# Antibody mutants at a helical patch of a DUF3291 protein

A tryptophan on a helix of the target, a bacterial DUF3291 domain-containing protein, lay between the heavy chain (HC) and light chain (LC) of an antibody Fv. All structures and binding effects described here came from computation, not measurement.

Target sequence: MFFISITRLRLRSIWYLPGFLSSNSLSVKQLLVTPGFIAGKELIDKNLVFWTVTVWKTDADMKTFRNSPPHRKAMQKLPLWCDEATYMHWLSEDTEIPAWDAICKRTIAEGKVSKVRHPSKNHPDRNFPAIKWTKTERIFKPKIS

Starting Fv: VH: QVQLQESGPGLVKPSETLSLTCTVSGFSYTGALWHWVRQAPGKGLEWLGVINDWEYEKYNTPFTSRLTISVDTSKNQFSLKLSSVTAADTAVYYCARAEDKTLAHWGQGTLVTVSS VL: EIVLTQSPDFQSVTPKEKVTITCRASQSVGNLLHWYQQKPDQSPKLLIKHASQSMSGIPSRFSGSGSGTDFTLTINSLEAEDAATYYCQQANSLPLTFGQGTKLEIK

Predicted complex (target, then binder):
Amino acid sequence: MFFISITRLRLRSIWYLPGFLSSNSLSVKQLLVTPGFIAGKELIDKNLVFWTVTVWKTDADMKTFRNSPPHRKAMQKLPLWCDEATYMHWLSEDTEIPAWDAICKRTIAEGKVSKVRHPSKNHPDRNFPAIKWTKTERIFKPKIS
Amino acid sequence: QVQLQESGPGLVKPSETLSLTCTVSGFSYTGALWHWVRQAPGKGLEWLGVINDWEYEKYNTPFTSRLTISVDTSKNQFSLKLSSVTAADTAVYYCARAEDKTLAHWGQGTLVTVSS
Amino acid sequence: EIVLTQSPDFQSVTPKEKVTITCRASQSVGNLLHWYQQKPDQSPKLLIKHASQSMSGIPSRFSGSGSGTDFTLTINSLEAEDAATYYCQQANSLPLTFGQGTKLEIK
């Protein structure tokens, strides 16, 4: 069984986008060399919504990534930058990255909210729309030695 | 220090497409926000839209059907196309880069006249 | 959309006098209100950011104050080179909006 990790974040305003994307770039660099990482994808949807999907050999591998710098430092800034934050994990028999529609539907139904300093009215109940805009999708794989 | 320079035709016929390019020097490539602002002669400043290197884009509401902003990171340029222009689109067009939630860096501006 | 209303639209001023320009927002913008100076045939120049923070190289005679909906730009001792049009701009939400401008001329 493989571990799939999903994060949906919405930024409070466009002004946090440079800092957020800079931090994301550092986290992706870390991710590509993290043991147990298999594949992932991310996008920016309309209204400053950022989706990340990562596929892992084990949940322990994902937790090691999450708890290590620079990603650990980025996670400390998210409550200030975001007014919506939801995560979702599940187990899969294959390493195929799920389709965005399936990801969104399941995250609405089963996701868990994270703390943010200035929550939107839609944050507590995961009352957010389907993904509208996928042209910014970026797919990534481990760096192979 | 970032420097911005607008370029493009100074005269455009009604109903045609206005096309401008902003060339950036000293560009730092990490999600920077690039804006277009215009100013009709003798009038105030009007924000048109914003883009970044992920092609995340937002337009001012009156322009959503006519305006396209694009980025070419290989040339350090971003561009504006405004379709179906009228005399009301005659203005000085500025490109600007955001810094610290401000429009701190502006190009010199380029006048575009819409006339037959 | 947040509408910014400046006052006055125009003022003719004697050198060394104090000038006060106001900007009122149709809804709160916190401290995300900026002031620009634009001289004839030039691009706007950022003077004051975040309501009250002067940009590097700006003469100390310029100051900004206010928060929420009511903001003020003050020029404590006007100099001839300060003849320009001044704009407030809010950055709280998109679309970014500017006040209609205040033109200062020297008597």
């Amino acid at each position: 069984m493989f571990f799939i990790s999903i994060t949906r974040l919405r930024l409070r305003s466009i002004w946090y986008l440079p800092g957020f994307l800079s931090s994301n770039s550092l986290s992706v660099k870390q991710l590509l060399v993290t043991p147990g990482f298999i594949a992932g994808k991310e996008l920016i949807d309309k209204n400053l919504v950022f989706w990340t999907v990562t596929v892992w050999k084990t949940d322990a591998d994902m937790k090691t990534f999450r708890n290590s710098p620079p990603h650990r430092k980025a996670m400390q800034k998210l409550p200030l930058w975001c007014d919506e934050a939801t995560y979702m994990h599940w187990l899969s028999e294959d390493t195929e990255i799920p389709a965005w529609d399936a990801i969104c539907k399941r995250t609405i139904a089963e996701g868990k909210v994270s703390k943010v300093r200035h929550p939107s009215k839609n944050h507590p109940d995961r009352n957010f729309p389907a993904i509208k805009w996928t042209k910014t999708e970026r797919i990534f794989k481990p760096k192979i030695s | 220090q970032v420097q911005l320079q607008e370029s493009g035709p100074g005269l455009v016929k009604p109903s045609e497409t206005l096309s401008l390019t902003c060339t950036v020097s000293g560009f730092s490539y990490t999600g920077a926000l690039w804006h277009w602002v215009r100013q009709a002669p003798g009038k105030g400043l009007e924000w048109l839209g914003v883009i970044n290197d992920w092609e995340y884009e937002k337009y001012n509401t009156p322009f959503t059907s006519r305006l396209t902003i694009s980025v070419d990171t290989s040339k350090n340029q971003f561009s504006l196309k405004l379709s179906s222009v009228t005399a009301a689109d005659t203005a000085v067009y500025y490109c600007a880069r955001a810094e610290d939630k401000t429009l701190a860096h502006w190009g010199q501006g380029t006048l575009v006249t819409v006339s037959s | 959309e947040i509408v910014l209303t400046q006052s006055p639209d125009f003022q003719s001023v004697t050198p060394k006098e104090k000038v006060t320009i106001t900007c009122r927002a149709s809804q709160s913008v916190g401290n995300l209100l900026h002031w620009y100076q634009q001289k004839p045939d030039q691009s706007p120049k950022l003077l004051i950011k975040h309501a009250s923070q002067s940009m590097s190289g700006i003469p100390s005679r310029f100051s900004g104050s206010g928060s929420g909906t009511d903001f003020t730009l003050t020029i404590n001792s006007l100099e001839a080179e300060d003849a320009a049009t001044y704009y407030c701009q809010q950055a709280n939400s998109l679309p970014l909006t500017f006040g209609q401008g205040t033109k200062l001329e020297i008597k």

Numbering runs sequentially along each chain, and binder residues carry HC or LC. At the start, that tryptophan, target Trp15, was surrounded by HC Leu33, HC Ala98, HC Lys101 and LC Leu96, and hydrogen-bonded to the backbone of LC Ala91. CDR-H2 reached from the helix to target strand residues Ile44 and Leu48.

## CDR-H2 between helix and strands

The first mutant, HC N52V, replaced an asparagine that grazed target Leu17 and Leu21. With it applied, predicted binding was reduced, and the start remained the running best. The valine packed against both leucines, so the contacts did not explain the loss. A polar side chain may have suited the loop better.

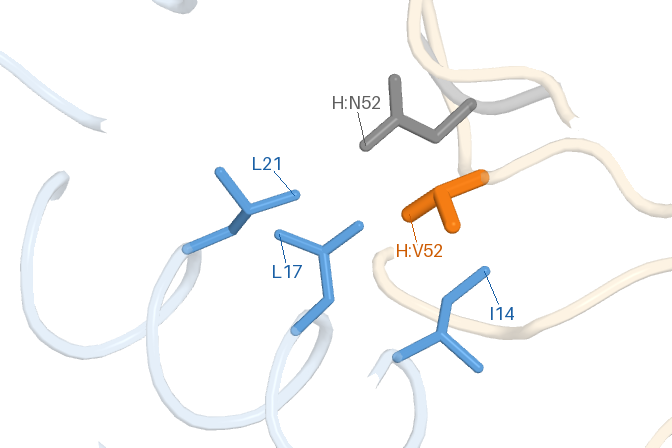
HC N52V beside target Ile14, Leu17 and Leu21, with the old side chain gray, the new one orange and target residues blue. These views use one predicted model apiece and draw its polar contacts as dashes; the discussion ignores those that don't recur across predictions.

HC W54F changed a tryptophan that rested on target Leu21, Glu42, Ile44, Phe50 and Arg138. The calculation placed it far below the running best. No reliable pose emerged, possibly because the smaller ring could not span helix and strand as the indole had.

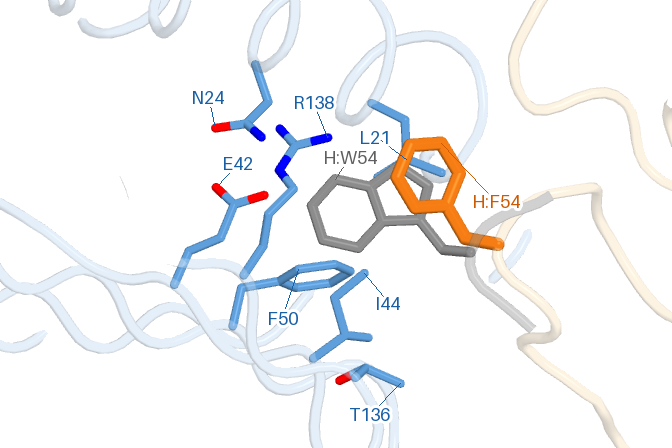
HC W54F among target Leu21, Glu42, Ile44, Phe50 and Arg138.

HC W54K + E57D + K101E altered the same tryptophan, a glutamate that lay on target Trp133 and salt-bridged target Lys135, and a lysine that contacted target Trp15 and hydrogen-bonded to target Tyr16. Applied to the running best, the set was predicted to disfavor binding strongly. The complex could not be modelled with confidence. Lost aromatic surface, a shorter acid and a reversed charge could each have contributed.

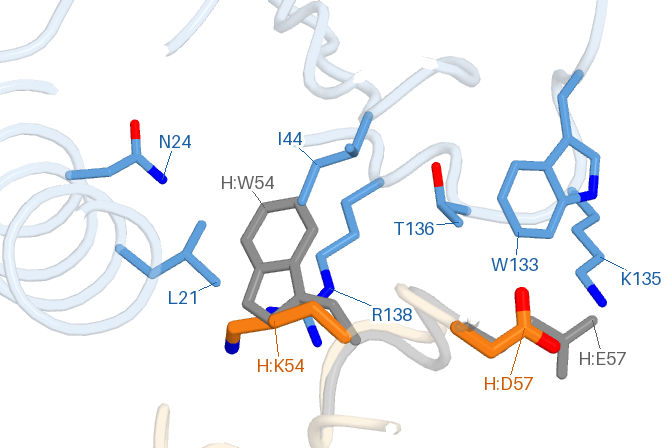
HC W54K + E57D laid onto the earlier pose, near target Leu21, Ile44, Trp133 and Lys135.

In HC T30I + E55R + E57Q, the old threonine had brushed target Pro18, while both glutamates faced target Trp133 and Lys135, HC Glu55 only loosely. This mutant was a worse predicted binder than the running best. Its placement was uncertain, though removing two acids and adding an arginine near a target lysine plausibly hurt the charge match.

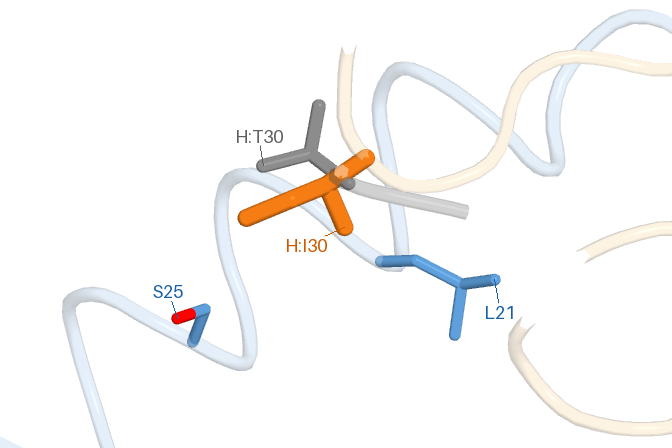
HC T30I with target Leu21 and Ser25.

HC Y56H + K58L came next. The tyrosine had packed against target Ile14, Leu17, Ile44, Leu48 and Trp133 and hydrogen-bonded to the Leu48 backbone, while the lysine just reached target Asn47. Once both mutations were in, the Fv was expected to bind more tightly, and it became the running best.

HC His56 hydrogen-bonded to the backbones of target Asp45 and Leu48, whereas HC Leu58 only skimmed target Ile14. HC Glu55 gained a salt bridge to target Lys46, HC Asn52 settled on target Ile14, and LC Leu94 moved from target Ile14 to Trp15. HC Trp54 lost target Glu42 and Arg138. The compact imidazole, with two nitrogens, probably suited this stretch of backbone, but neither mutation was tested alone.

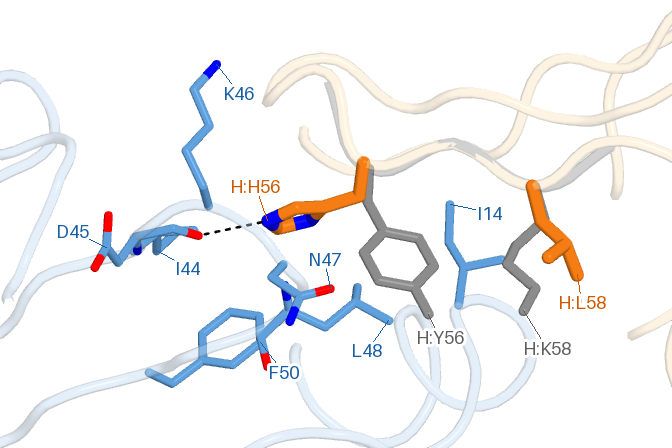
HC Y56H + K58L, with the old binder laid onto the new pose, near target Ile14, Asp45, Lys46, Asn47 and Leu48.

HC W54Y + H56Y + L58N changed both new residues along with the tryptophan, now on target Leu17, Leu21 and Ile44. With these applied, computed binding was reduced. The pose shifted: HC Tyr54 hydrogen-bonded to target Glu42, HC Tyr56 bonded to the backbone of target Lys46, and HC Asn58 made little contact. Losing the histidine's hydrogen bonds and the HC Glu55 salt bridge may have outweighed these gains.

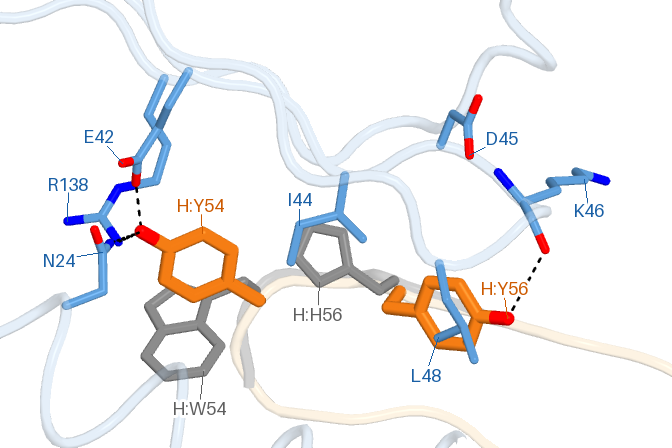
HC W54Y + H56Y, with the old binder laid onto the new pose, near target Glu42, Ile44, Lys46 and Leu48.

## The loops around target Ile14 and Trp15

HC N52L + H56Y + K101M replaced the asparagine on target Ile14 and Leu17, the backbone-binding histidine, and the CDR-H3 lysine on target Trp15. Modelling placed the mutant far below the running best. It gave no dependable pose. All three positions had become more hydrophobic, but the loss could not be assigned to any one.

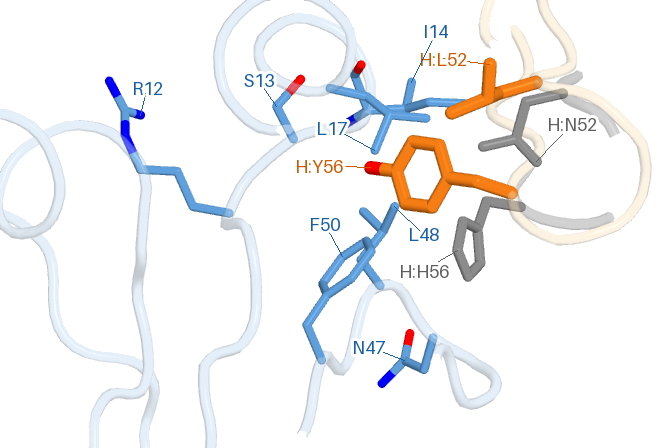
HC N52L + H56Y laid onto the earlier pose, near target Ile14, Leu17, Asn47 and Leu48.

HC N52L + HC E55M + LC L96F changed that asparagine again, the glutamate paired with target Lys46, and a leucine against target Trp15. Applied to the running best, the combination heavily disfavored predicted binding. The binding geometry was unresolved. Methionine could not keep the salt bridge, and phenylalanine may have crowded the target tryptophan.

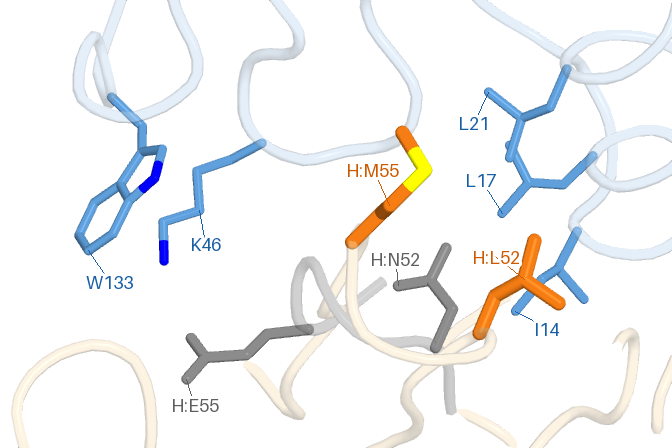
HC N52L + E55M with target Ile14, Leu17, Leu21 and Lys46.

## CDR-H1 and its neighbors along the helix

HC G31M + E55D + H56E involved a glycine in faint contact with target Leu17 and Leu21, plus the two CDR-H2 residues against target Lys46. The mutant was computed to be a much worse binder than the running best. No convincing complex formed. One possible cause was HC Glu56, whose carboxylate could not donate hydrogen bonds to backbone carbonyls as histidine could.

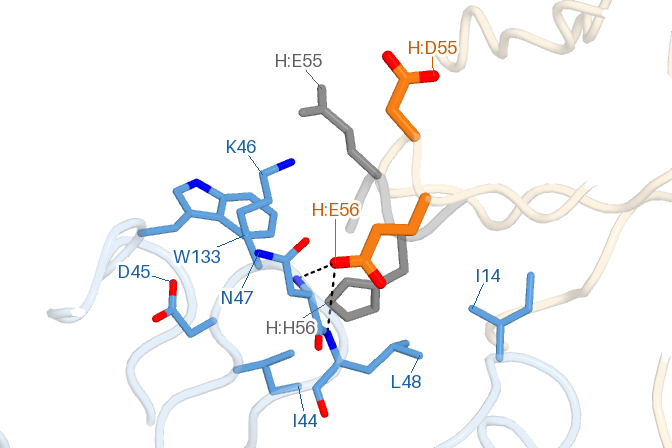
HC E55D + H56E with target Ile44, Asp45, Lys46 and Leu48.

HC G31F + HC K101T + LC S93G altered the same glycine, the lysine lying on target Trp15, and a serine at that ring's edge. Once these were introduced, the Fv was predicted to bind far more loosely. Its pose was unreliable. Threonine may have been too short to cover the indole as lysine had, though the three effects were not separated.

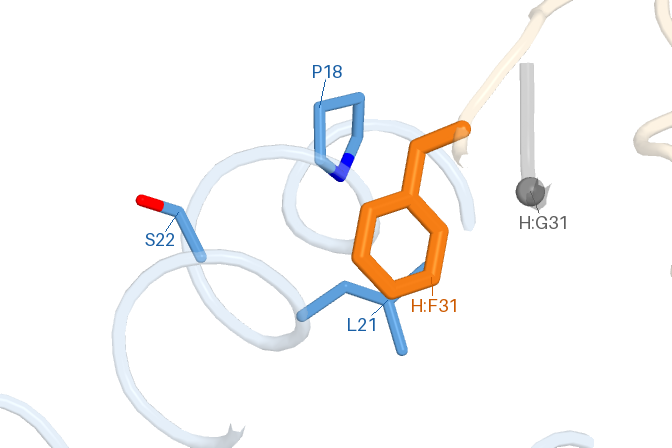
HC G31F laid onto the earlier pose, near target Pro18, Leu21 and Ser22.

HC T30V replaced a threonine that had no consistent target contact in the running best. With it applied, predicted binding was about maintained, and it was not carried forward. The similarly sized valine only brushed target Leu21, consistent with a peripheral position.

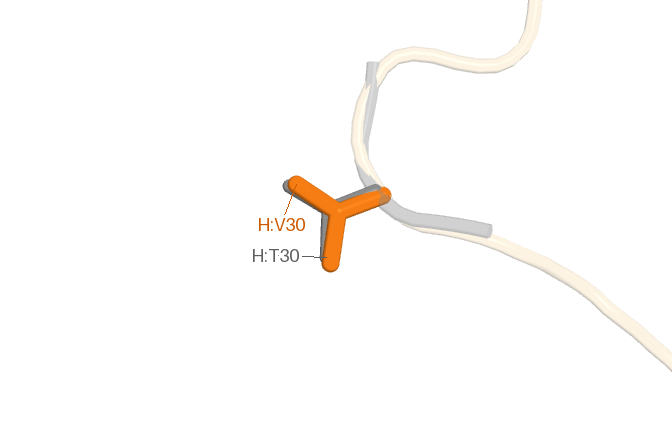
HC T30V, with no target residue close enough to draw.

HC N52D + HC E55D + LC N92V changed the asparagine on target Ile14 and Leu17, the partner of target Lys46, and an asparagine grazing target Trp15. The calculation placed this mutant above the running best, which it replaced. Each new residue kept its predecessor's contacts, and HC His56 lost target Ile14, so the contacts left the gain unexplained. The aspartates might have steadied the CDR-H2 turn, but no mutation could be credited individually.

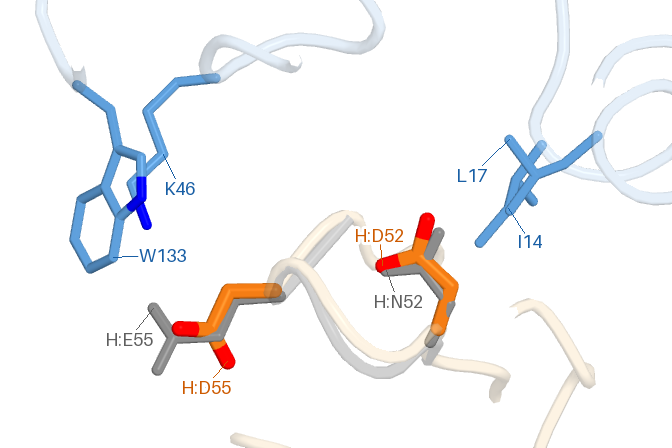
HC N52D + E55D with target Ile14, Leu17, Lys46 and Trp133.

HC G31Y replaced the glycine, which scarcely reached target Leu17, Pro18 and Leu21. Applied to the running best, it favored predicted binding and was carried forward. The tyrosine packed against all three, probably covering hydrophobic helix surface that glycine had left open. HC His56 regained target Ile14, while HC Val50 lost it and HC Asp52 lost target Leu17. This tolerance for bulk suggested that the earlier methionine and phenylalanine mutants may have suffered from their accompanying mutations.

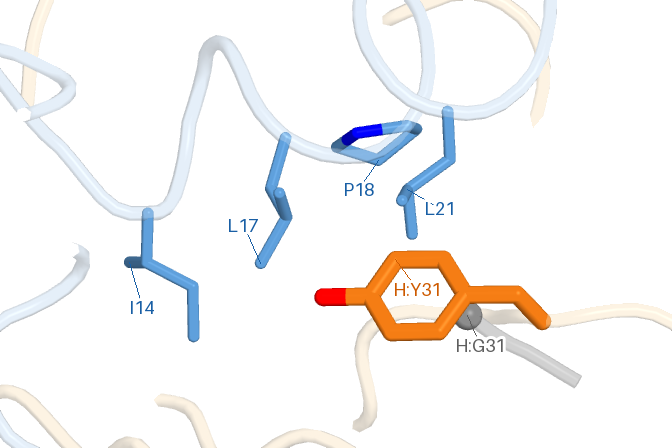
HC G31Y with target Ile14, Leu17, Pro18 and Leu21.

HC D52L removed the aspartate resting on target Ile14. This mutant was a far worse predicted binder than the running best. The leucine reached target Leu17, Pro18 and Leu21, but the pose shifted: HC Trp54 lost target Leu21 and Ile44, and HC Tyr31 traded target Leu17 for Ser22. As with valine, extra hydrophobic contact here brought no benefit, suggesting that a small polar residue helped position the loop.

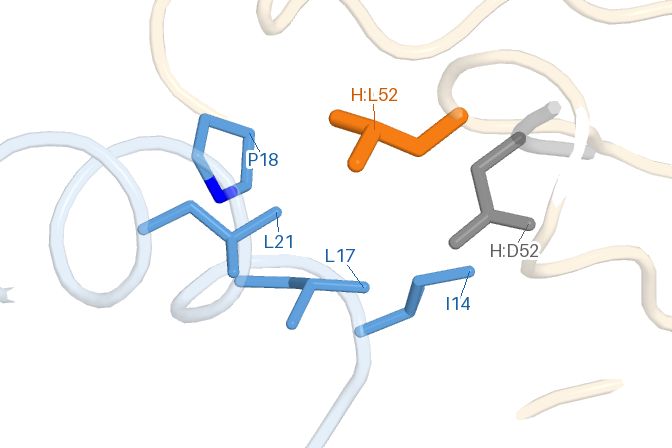
HC D52L with target Ile14, Leu17, Pro18 and Leu21.

## The whole interface

The best design overall carried HC G31Y + N52D + E55D + Y56H + K58L and LC N92V. Its predicted binding ranked far above that of the start, and its interface was modelled with confidence.

Final Fv: VH: QVQLQESGPGLVKPSETLSLTCTVSGFSYTYALWHWVRQAPGKGLEWLGVIDDWDHELYNTPFTSRLTISVDTSKNQFSLKLSSVTAADTAVYYCARAEDKTLAHWGQGTLVTVSS VL: EIVLTQSPDFQSVTPKEKVTITCRASQSVGNLLHWYQQKPDQSPKLLIKHASQSMSGIPSRFSGSGSGTDFTLTINSLEAEDAATYYCQQAVSLPLTFGQGTKLEIK

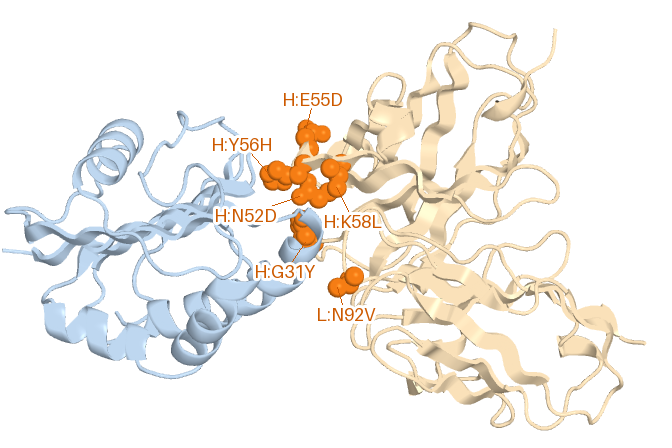
The final complex, with the target pale blue, the binder pale orange and side chains that differ from the start as orange spheres.

The predictions favored enclosing target Trp15 with the aliphatic portions of HC Leu33, HC Lys101, LC Leu94 and LC Leu96, plus a backbone hydrogen bond from LC Ala91. They favored tyrosine at HC 31 over target Leu17, Pro18 and Leu21, and tryptophan at HC 54 across target Leu21 and Ile44. The better designs also had histidine at HC 56 against the backbone of target Asp45, a small polar residue at HC 52, and an acid at HC 55, although its salt bridge was not among the final contacts.

The clearest things to avoid were valine or leucine at HC 52 and phenylalanine at HC 54. Mutants that replaced HC His56, HC Lys101 or LC Leu96, or removed the charge at HC 55, also lost predicted binding, though always alongside other mutations.